Nanobody substitutions against a Rad52/22 family double-strand break repair protein

Target sequence: MAERKAKTDVPEKDNQEEKQEEKEVQQTLSDKIVNIRTLRANEIECRIGTINEKGCTLLLYKDARVDMRLLDEVFGPMNWKRDHEVVNGNLFCTISIYDEKKKEWVSKQDVGTESNTEKEKGQASDAFKRAGFNWGIGRELYSAPFIWVKLEPNEIFKSTSGKCSTYTKFSVSEIEYDENREVSKCIIVDNNGVIRYQFPIPKEKKSEKTQQNSSVFSGKQLKEAIDEVKVCKSRAEVNAVWKKYAAMQNNLEFKNEIQTMCKRFPK

Starting nanobody, numbered sequentially along the chain: EVQLVESGGGLVQAGGSLGLSCSASGLTSSALVMGWYRQAPGKQREFVARIFIDGDTRYADTVKGRFTISRDNAKNTVYLQMNSLKPEDTAVYYCSSMDIPAERYWGQGTLVTVSS

Co-folded model of the target and the binder:
């Protein structure tokens, strides 16, 4: 314990401690970059990309407040900051993160553009998210699969200009990531909780919930369910009938009647 | 208006090579992610490769070691070098440009046919 440190300590000990401190700083920075967590399902929004008479694509998207929460969680609210600056007519955002060992701020920046679908979020929000992307925040969303969802004819509205739209809403029910932080599982449901997209796409028959079962219920039972849908007077009643007849949710005739009544009672 | 134009498709024999390129116009900044997808007749469009603005790359397992993606950020252009081509690589190849996820753009596609 108390050895002859004075003989050999100053030059060799200082050099090894410097090298070890440099390794620890590099490891700490690497660990923080590696340890930025992936997004949870409830942090991901699902938006319509393109839509036509047969279906739509979906885009996975996050709000800038998710980015702020991640920066607080990973670095601490006192150890990061952002600044906005107009440079040659373009709005830039710089995200600066404090490196404790070097006692200096490290900065990464990017420029914002207005999105065609998010006019009110503006250039400031876009610039912030792009700067966060340069720090590695949310990059896993870009590994999302190509998401195509079939829409039934009664889910699709055409304007006088011929543009298609839908009132069907989509959300991410489950999402998982592999060792490379790429999406390995994604389940998307509609506003009634029905699975509308699943990744990986099943090769075999679906689970019992998604499998059509032509022998589980009689034609009389189906007629009773359809008659009950037809007398609904509100969207809440339509949703209740949908849940009541869960065994028929994959039956095309029942689905079509439910969707027809959902159009009568939009929400 | 953002437009993506693919080029370089064609007919090639199995074991051969082909280079694709895609030029994006109408973007105000470099796209955060550019990539390639493909769609064979009667199948869903599938991921092939993507490249991030910092040069980081990802590949589908079916093309790893055979395909190489690269980009020129100043030109907003992405390239796909396809080597050791197989008949199962036959598809329409689509270029994709992605910025914040609410804006994803697609090209018209270029046909690649690999004969046995």
């Amino acid at each position: 314990m108390a050895e002859r440190k004075a003989k050999t300590d100053v030059p060799e000990k200082d050099n090894q401690e410097e090298k070890q401190e440099e390794k620890e700083v590099q490891q700490t920075l690497s660990d923080k970059i590696v340890n930025i967590r992936t997004l949870r399902a409830n942090e991901i929004e699902c938006r319509i990309g393109t839509i036509n008479e047969k279906g739509c694509t979906l885009l996975l998207y996050k709000d800038a407040r998710v980015d702020m929460r991640l920066l607080d969680e990973v670095f601490g609210p006192m150890n990061w900051k952002r600044d906005h600056e107009v440079v040659n007519g373009n709005l830039f955002c710089t995200i600066s993160i404090y490196d404790e060992k070097k006692k200096e701020w490290v900065s990464k920046q990017d420029v914002g553009t207005e999105s065609n679908t998010e006019k009110e979020k503006g250039q400031a929000s876009d610039a912030f998210k792009r700067a966060g992307f340069n720090w590695g925040i949310g990059r896993e969303l870009y590994s999302a699969p190509f998401i195509w969802v079939k829409l039934e004819p009664n889910e699709i509205f055409k304007s006088t200009s011929g543009k298609c739209s839908t009132y069907t809403k989509f959300s991410v029910s489950e999402i998982e990531y592999d060792e490379n932080r790429e999406v390995s599982k994604c389940i998307i449901v509609d506003n009634n909780g029905v699975i509308r997209y699943q990744f990986p796409i099943p090769k075999e028959k679906k689970s019992e919930k998604t499998q059509q079962n032509s022998s589980v219920f009689s034609g009389k039972q189906l007629k009773e369910a359809i008659d009950e849908v037809k007398v609904c007077k509100s969207r809440a009643e339509v949703n209740a009938v949908w849940k009541k007849y869960a065994a028929m949710q994959n039956n095309l005739e029942f689905k079509n009647e439910i969707q027809t009544m959902c159009k009568r009672f939009p929400k | 208006e953002v437009q993506l134009v693919e080029s370089g498709g064609g007919l090639v024999q199995a074991g051969g090579s082909l280079g694709l390129s895609c030029s994006a116009s109408g973007l105000t900044s470099s796209a955060l992610v550019m990539g390639w997808y493909r769609q064979a007749p009667g199948k869903q469009r599938e991921f092939v490769a993507r490249i991030f603005i910092d040069g980081d790359t990802r590949y589908a397992d079916t093309v790893k070691g055979r395909f190489t993606i690269s980009r020129d950020n100043a030109k907003n252009t992405v390239y796909l070098q396809m080597n050791s081509l197989k008949p199962e690589d036959t598809a329409v190849y689509y270029c994709s440009s992605m910025d914040i996820p609410a804006e994803r753009y697609w090209g018209q596609g270029t046909l690649v046919t690999v004969s046995s």

Every structure and binding effect described here was predicted by computation, and none was measured.

1. Predicted affinity for the F52P candidate went down relative to the starting design. In the binder's CDR2, Phe52 had rested against target Phe133 and Arg139, whereas proline made no lasting contact. Binder Arg50 also lost its hydrogen bond to the backbone of target Tyr142. A broad aromatic ring probably suited this surface better than a short residue that constrains the backbone. Phe52 was retained.

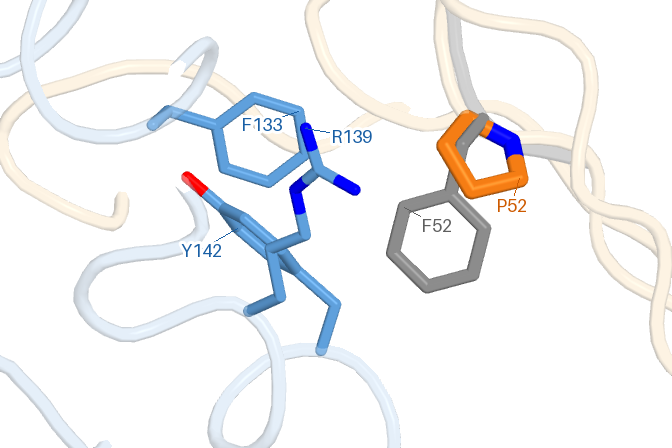
F52P beside target Phe133, Arg139 and Tyr142, with the old side chain in gray, the new one in orange and target residues in blue. Throughout, dashed lines are the polar contacts of just the one model drawn; only those that persist from model to model count as bonds in the text.

2. With S29R in CDR1, the binder's computed affinity rose. Ser29 had only grazed target Val111, Thr113 and Arg130. Arginine lay against these residues, hydrogen-bonded to the Val111 backbone and formed a salt bridge with target Asp126. Its reach and charge apparently outweighed any repulsion from nearby Arg130. Elsewhere, binder Ala102 met target Leu59, while binder Thr28 left Thr113. This became the best design so far.

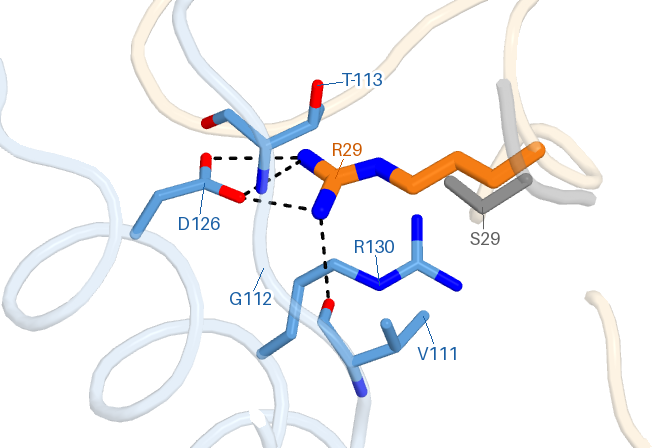
S29R with target Val111, Gly112, Thr113, Asp126 and Arg130.

3. Candidate V33I, modelled against the target, showed essentially no change in affinity. Valine and isoleucine at this CDR1 position both touched target Phe133 and Tyr142, so the extra carbon seemed to add little. Binder Asp56 gained a salt bridge with target Arg139, and binder Arg104 lost contact with target Leu59. The substitution was not carried forward.

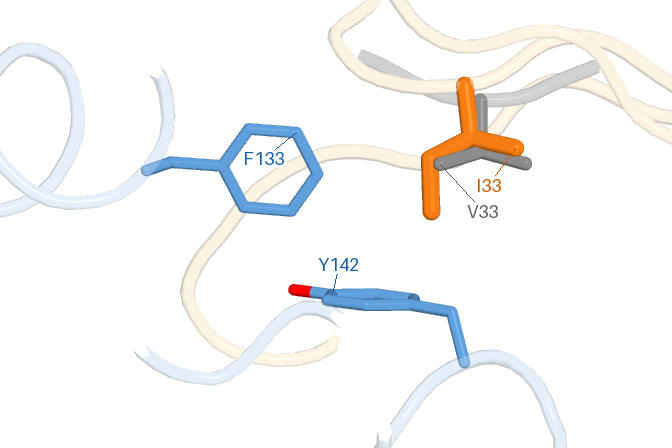
V33I next to target Phe133 and Tyr142.

4. The predicted effect of F52R was much weaker binding. The candidate could not be placed on the target with confidence, so its contacts were unknown. The original CDR2 phenylalanine had lain against target Phe133 and Arg139. Removing that ring while bringing a positive charge toward Arg139 was a plausible cause, though the proline result suggested that losing the ring was costly in itself. Phe52 stayed.

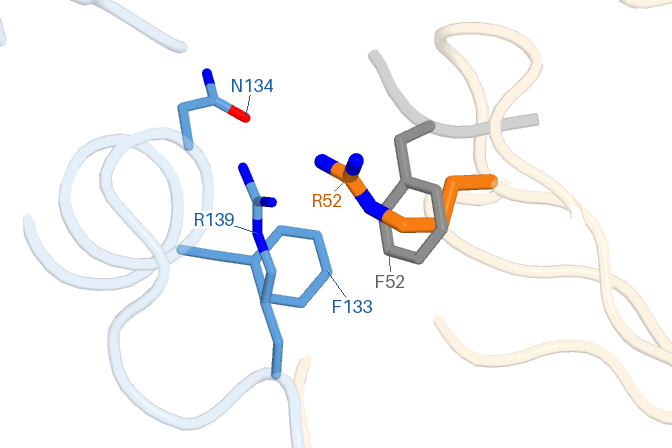
F52R with target Phe133, Asn134 and Arg139.

5. Predicted affinity fell for the R29F candidate. Phenylalanine could supply neither the salt bridge to target Asp126 nor the side-chain hydrogen bond to the Val111 backbone, and it found no stable contact of its own. Its CDR1 neighbours also suffered: Ser30 lost its hydrogen bond to target Arg130, and Leu32 left Arg130 and Phe133. New contacts from binder Phe52 to target Tyr142 and binder Ile100 to Phe133 evidently did not compensate. Arg29 was kept.

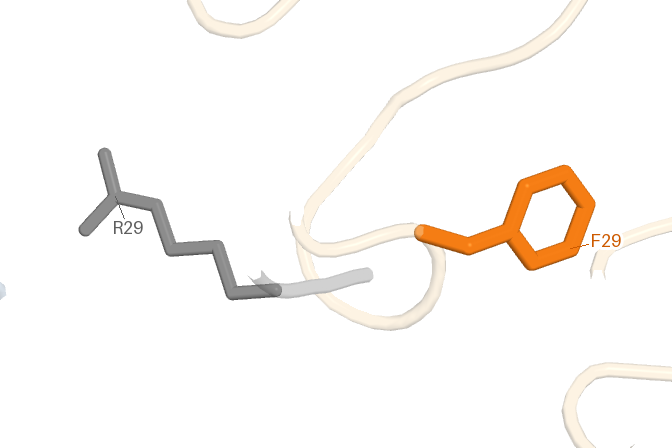
R29F, with the old binder laid onto the new pose and no target residue close enough to be drawn.

6. When the binder carried R29E, its modelled affinity dropped. Glutamate still touched target Val111 and formed a salt bridge with target Arg130, but the arginine's links to Asp126, Thr113 and the Val111 backbone were gone. Binder Ala102 and Arg104 also lost target Leu59. Pairing with Arg130 therefore seemed a poor trade for what arginine could reach, and Arg29 remained.

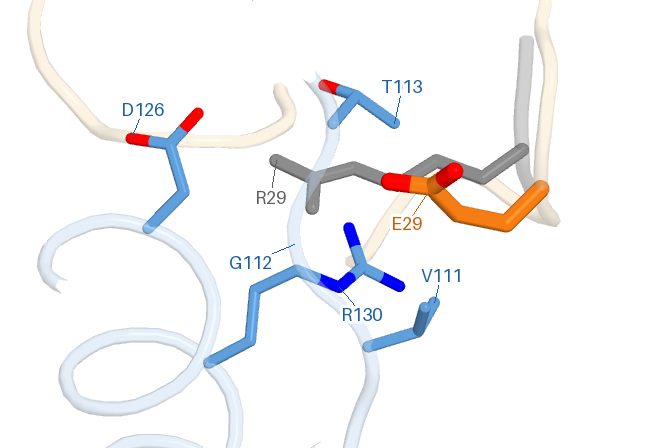
R29E among target Val111, Gly112, Thr113, Asp126 and Arg130.

7. Candidate P101S brought a large loss in predicted affinity. Pro101 in CDR3 had only brushed target Arg47, Tyr61 and Lys129, yet the serine version gave no reliable model of the complex. Such light contacts did not explain the result. Proline restricts backbone motion and may have held CDR3 in a shape that fitted the target. The substitution was dropped.

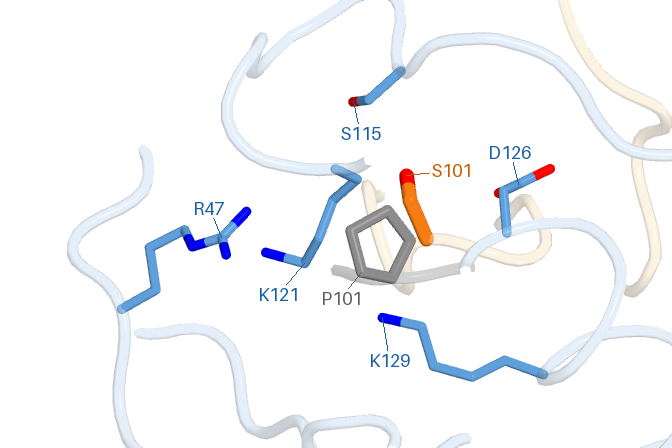
P101S laid onto the earlier design's pose, with target Arg47, Ser115, Lys121, Asp126 and Lys129.

8. The computed effect of R58S in CDR2 was stronger binding. Arg58 had leaned on target Glu182 and formed a salt bridge with it, which serine replaced with a hydrogen bond. Nearby, binder Arg50 gained a hydrogen bond to the target Ser143 backbone, Phe52 reached target Tyr142, and Asp56 paired with target Arg139. The smaller side chain may have let CDR2 settle more closely. This candidate, carrying S29R and R58S, became the best design so far.

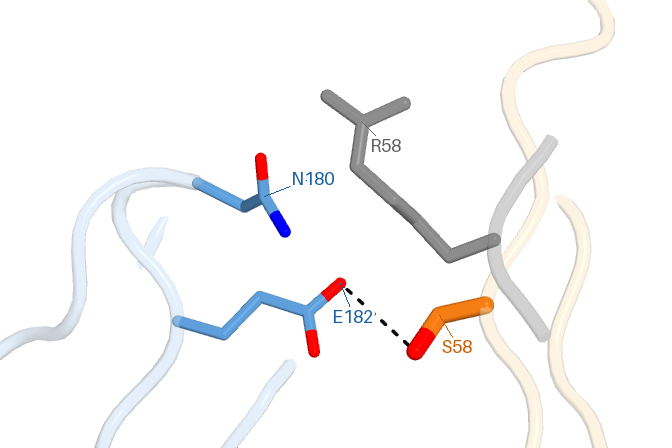
R58S near target Asn180 and Glu182.

9. Predicted affinity for the R50T candidate went down sharply. In the best design so far, Arg50 of CDR2 had rested on target Ser143, hydrogen-bonded to the Tyr142 and Ser143 backbones and formed a salt bridge with Glu182. Threonine, short and uncharged, scarcely reached Tyr142 and Ser143, which likely explained the loss. Binder Ala102 also left target Leu59. In the framework, Tyr37 gained a hydrogen bond to the target Ala144 backbone and Phe47 met Ser143, apparently to little avail. Arg50 was retained.

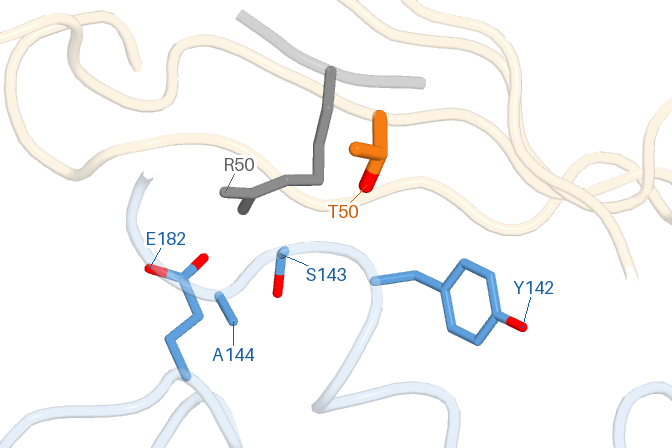
R50T with target Tyr142, Ser143, Ala144 and Glu182.

10. With S30N in CDR1, the binder's expected affinity held roughly steady. Ser30 had hydrogen-bonded to target Arg130 through its own backbone, and asparagine did the same. The new amide added no contact, which suggested that the side chain mattered little here. Ser30 was left in place.

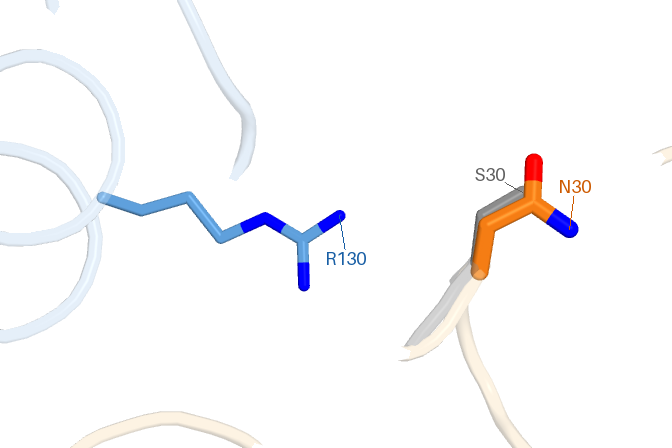
S30N beside target Arg130.

11. Candidate S30Q showed no clear change in computed affinity. The longer glutamine preserved the same backbone hydrogen bond to target Arg130 and found no further partner. Binder Gln44 newly touched target Trp148, and binder Arg50 settled against target Tyr142, without an evident benefit. The best design so far was unchanged.

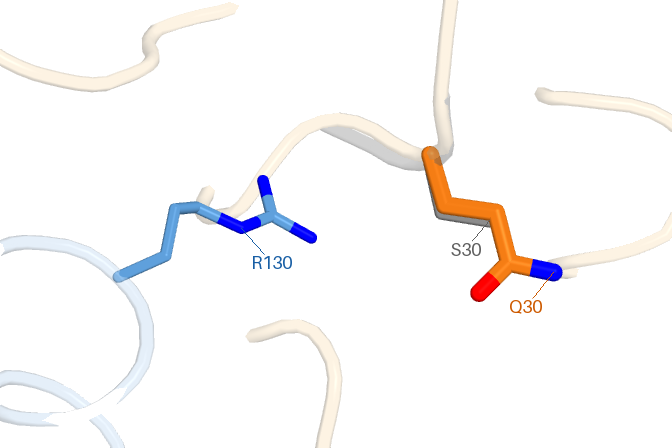
S30Q beside target Arg130.

12. The modelled effect of V33Y was weaker binding. Tyrosine touched target Tyr142, as valine had, but binder Arg50 lost its hydrogen bonds to the Tyr142 and Ser143 backbones and no longer rested on Ser143. Binder Asp99 did gain a backbone hydrogen bond to Tyr142. Since isoleucine had been tolerated, the bulkier ring probably crowded Arg50 out of position. Val33 stayed.

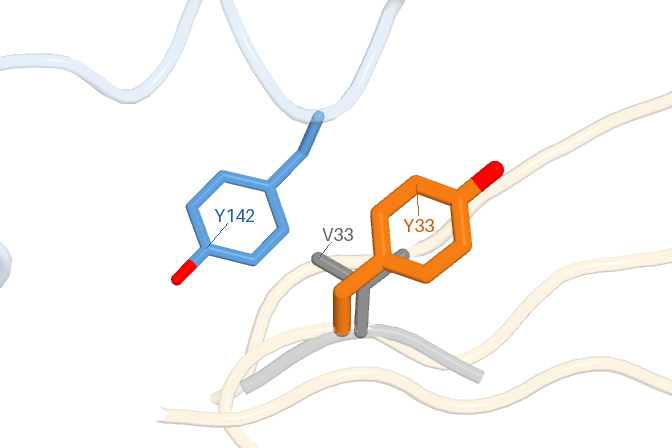
V33Y against target Tyr142.

13. Predicted affinity for the S30A candidate stayed about the same. Alanine lacked serine's hydroxyl but kept the hydrogen bond to target Arg130. Together with the asparagine and glutamine results, this pointed to the backbone as the useful part of this residue. The substitution was not adopted.

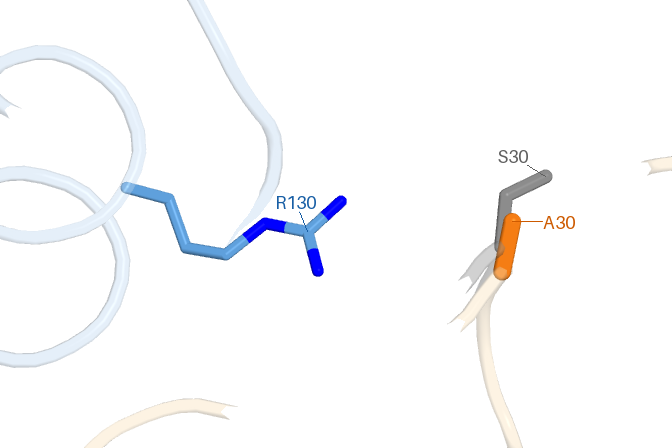
S30A beside target Arg130.

14. When the binder carried L32I in CDR1, its predicted affinity rose. Both isomers lay against target Arg130, Phe133 and Tyr142, so the direct contacts did not explain the gain. Elsewhere, binder Gln44 met target Ile201, Pro101 met target Tyr61, and Asp99 gained a backbone hydrogen bond to Tyr142. Binder Arg50 lost its bond to the Tyr142 backbone, and Ile100 left target Lys129 and Arg130. Branching closer to the backbone may have subtly reseated the loops. L32I joined S29R and R58S in the best design so far.

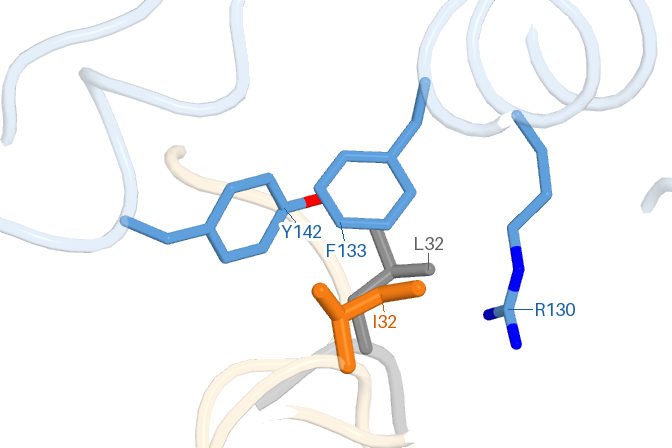
L32I with target Arg130, Phe133 and Tyr142.

15. Candidate I100L, modelled against the target, gave about the same affinity. Ile100 in CDR3 had only skimmed target Ser115, Glu118, Asp126 and Tyr142. Leucine sat more firmly against target Asp126 and Arg130, and binder Arg29 gained contact with target Val111. A nonpolar side chain may have had little to gain from these charged neighbours. Ile100 was retained.

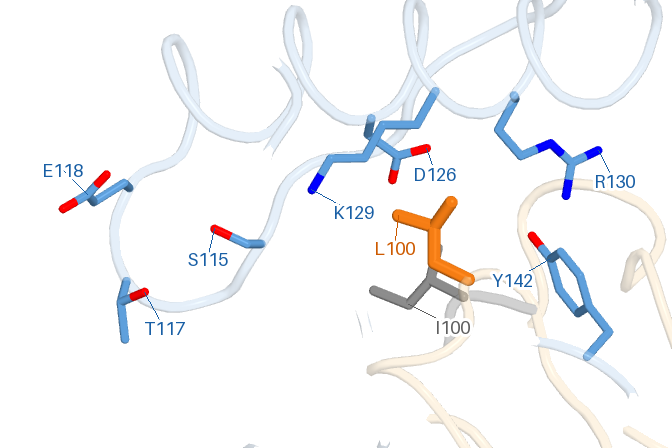
I100L among target Ser115, Thr117, Glu118, Asp126, Lys129, Arg130 and Tyr142.

The best design overall came from candidate 14 and carried S29R, L32I and R58S. Its interface was modelled with confidence, and it was predicted to bind far better than the starting nanobody.

Final sequence: EVQLVESGGGLVQAGGSLGLSCSASGLTRSAIVMGWYRQAPGKQREFVARIFIDGDTSYADTVKGRFTISRDNAKNTVYLQMNSLKPEDTAVYYCSSMDIPAERYWGQGTLVTVSS

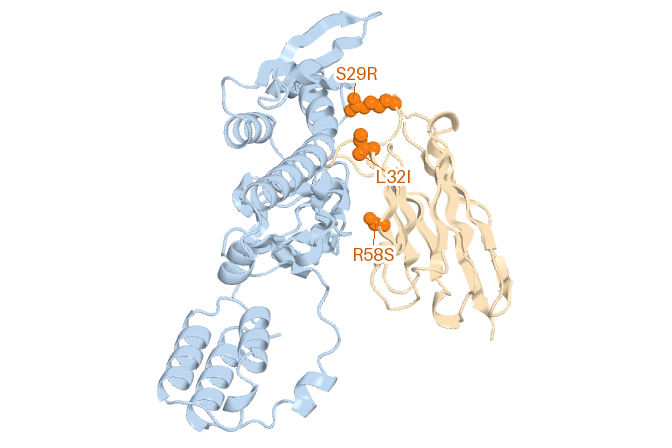
The whole final complex, with the target in pale blue, the binder in pale orange and the side chains that differ from the start as orange spheres.

The predictions favored a binder that covered the target's helical residues Arg130, Phe133 and Tyr142 with nonpolar side chains and made polar links around them. In the binder, that meant isoleucine at 32, a modest aliphatic residue such as valine or isoleucine at 33, and phenylalanine at 52. Long, positive side chains were preferred at 29, reaching target Asp126 and the Val111 backbone, and at 50, reaching Glu182 and the Ser143 backbone. A small polar serine was preferred at 58, and proline at 101. Position 30 accepted every replacement tried, and position 100 took isoleucine or leucine.

Other binder residues contributed to the final modelled interface but were never varied. Asp54 and Asp56 paired with target Arg139, and Asp99 with target Arg130. Met98 lay against target Tyr142, Ala102 touched target Tyr61, and Glu103 hydrogen-bonded to the target loop at Asn116 and Thr117. Framework residues Tyr37, Arg45 and Trp106 gathered around target Phe146, while Gln44 met target Ile201.

The predictions argued against proline or arginine at 52, phenylalanine or glutamate at 29, a bulky ring at 33, shortening Arg50 to threonine, and exchanging Pro101 for serine. They also cautioned against judging a residue by its own contacts alone: giving up the salt bridge at 58 improved predicted binding, while replacing a lightly touching proline weakened it greatly.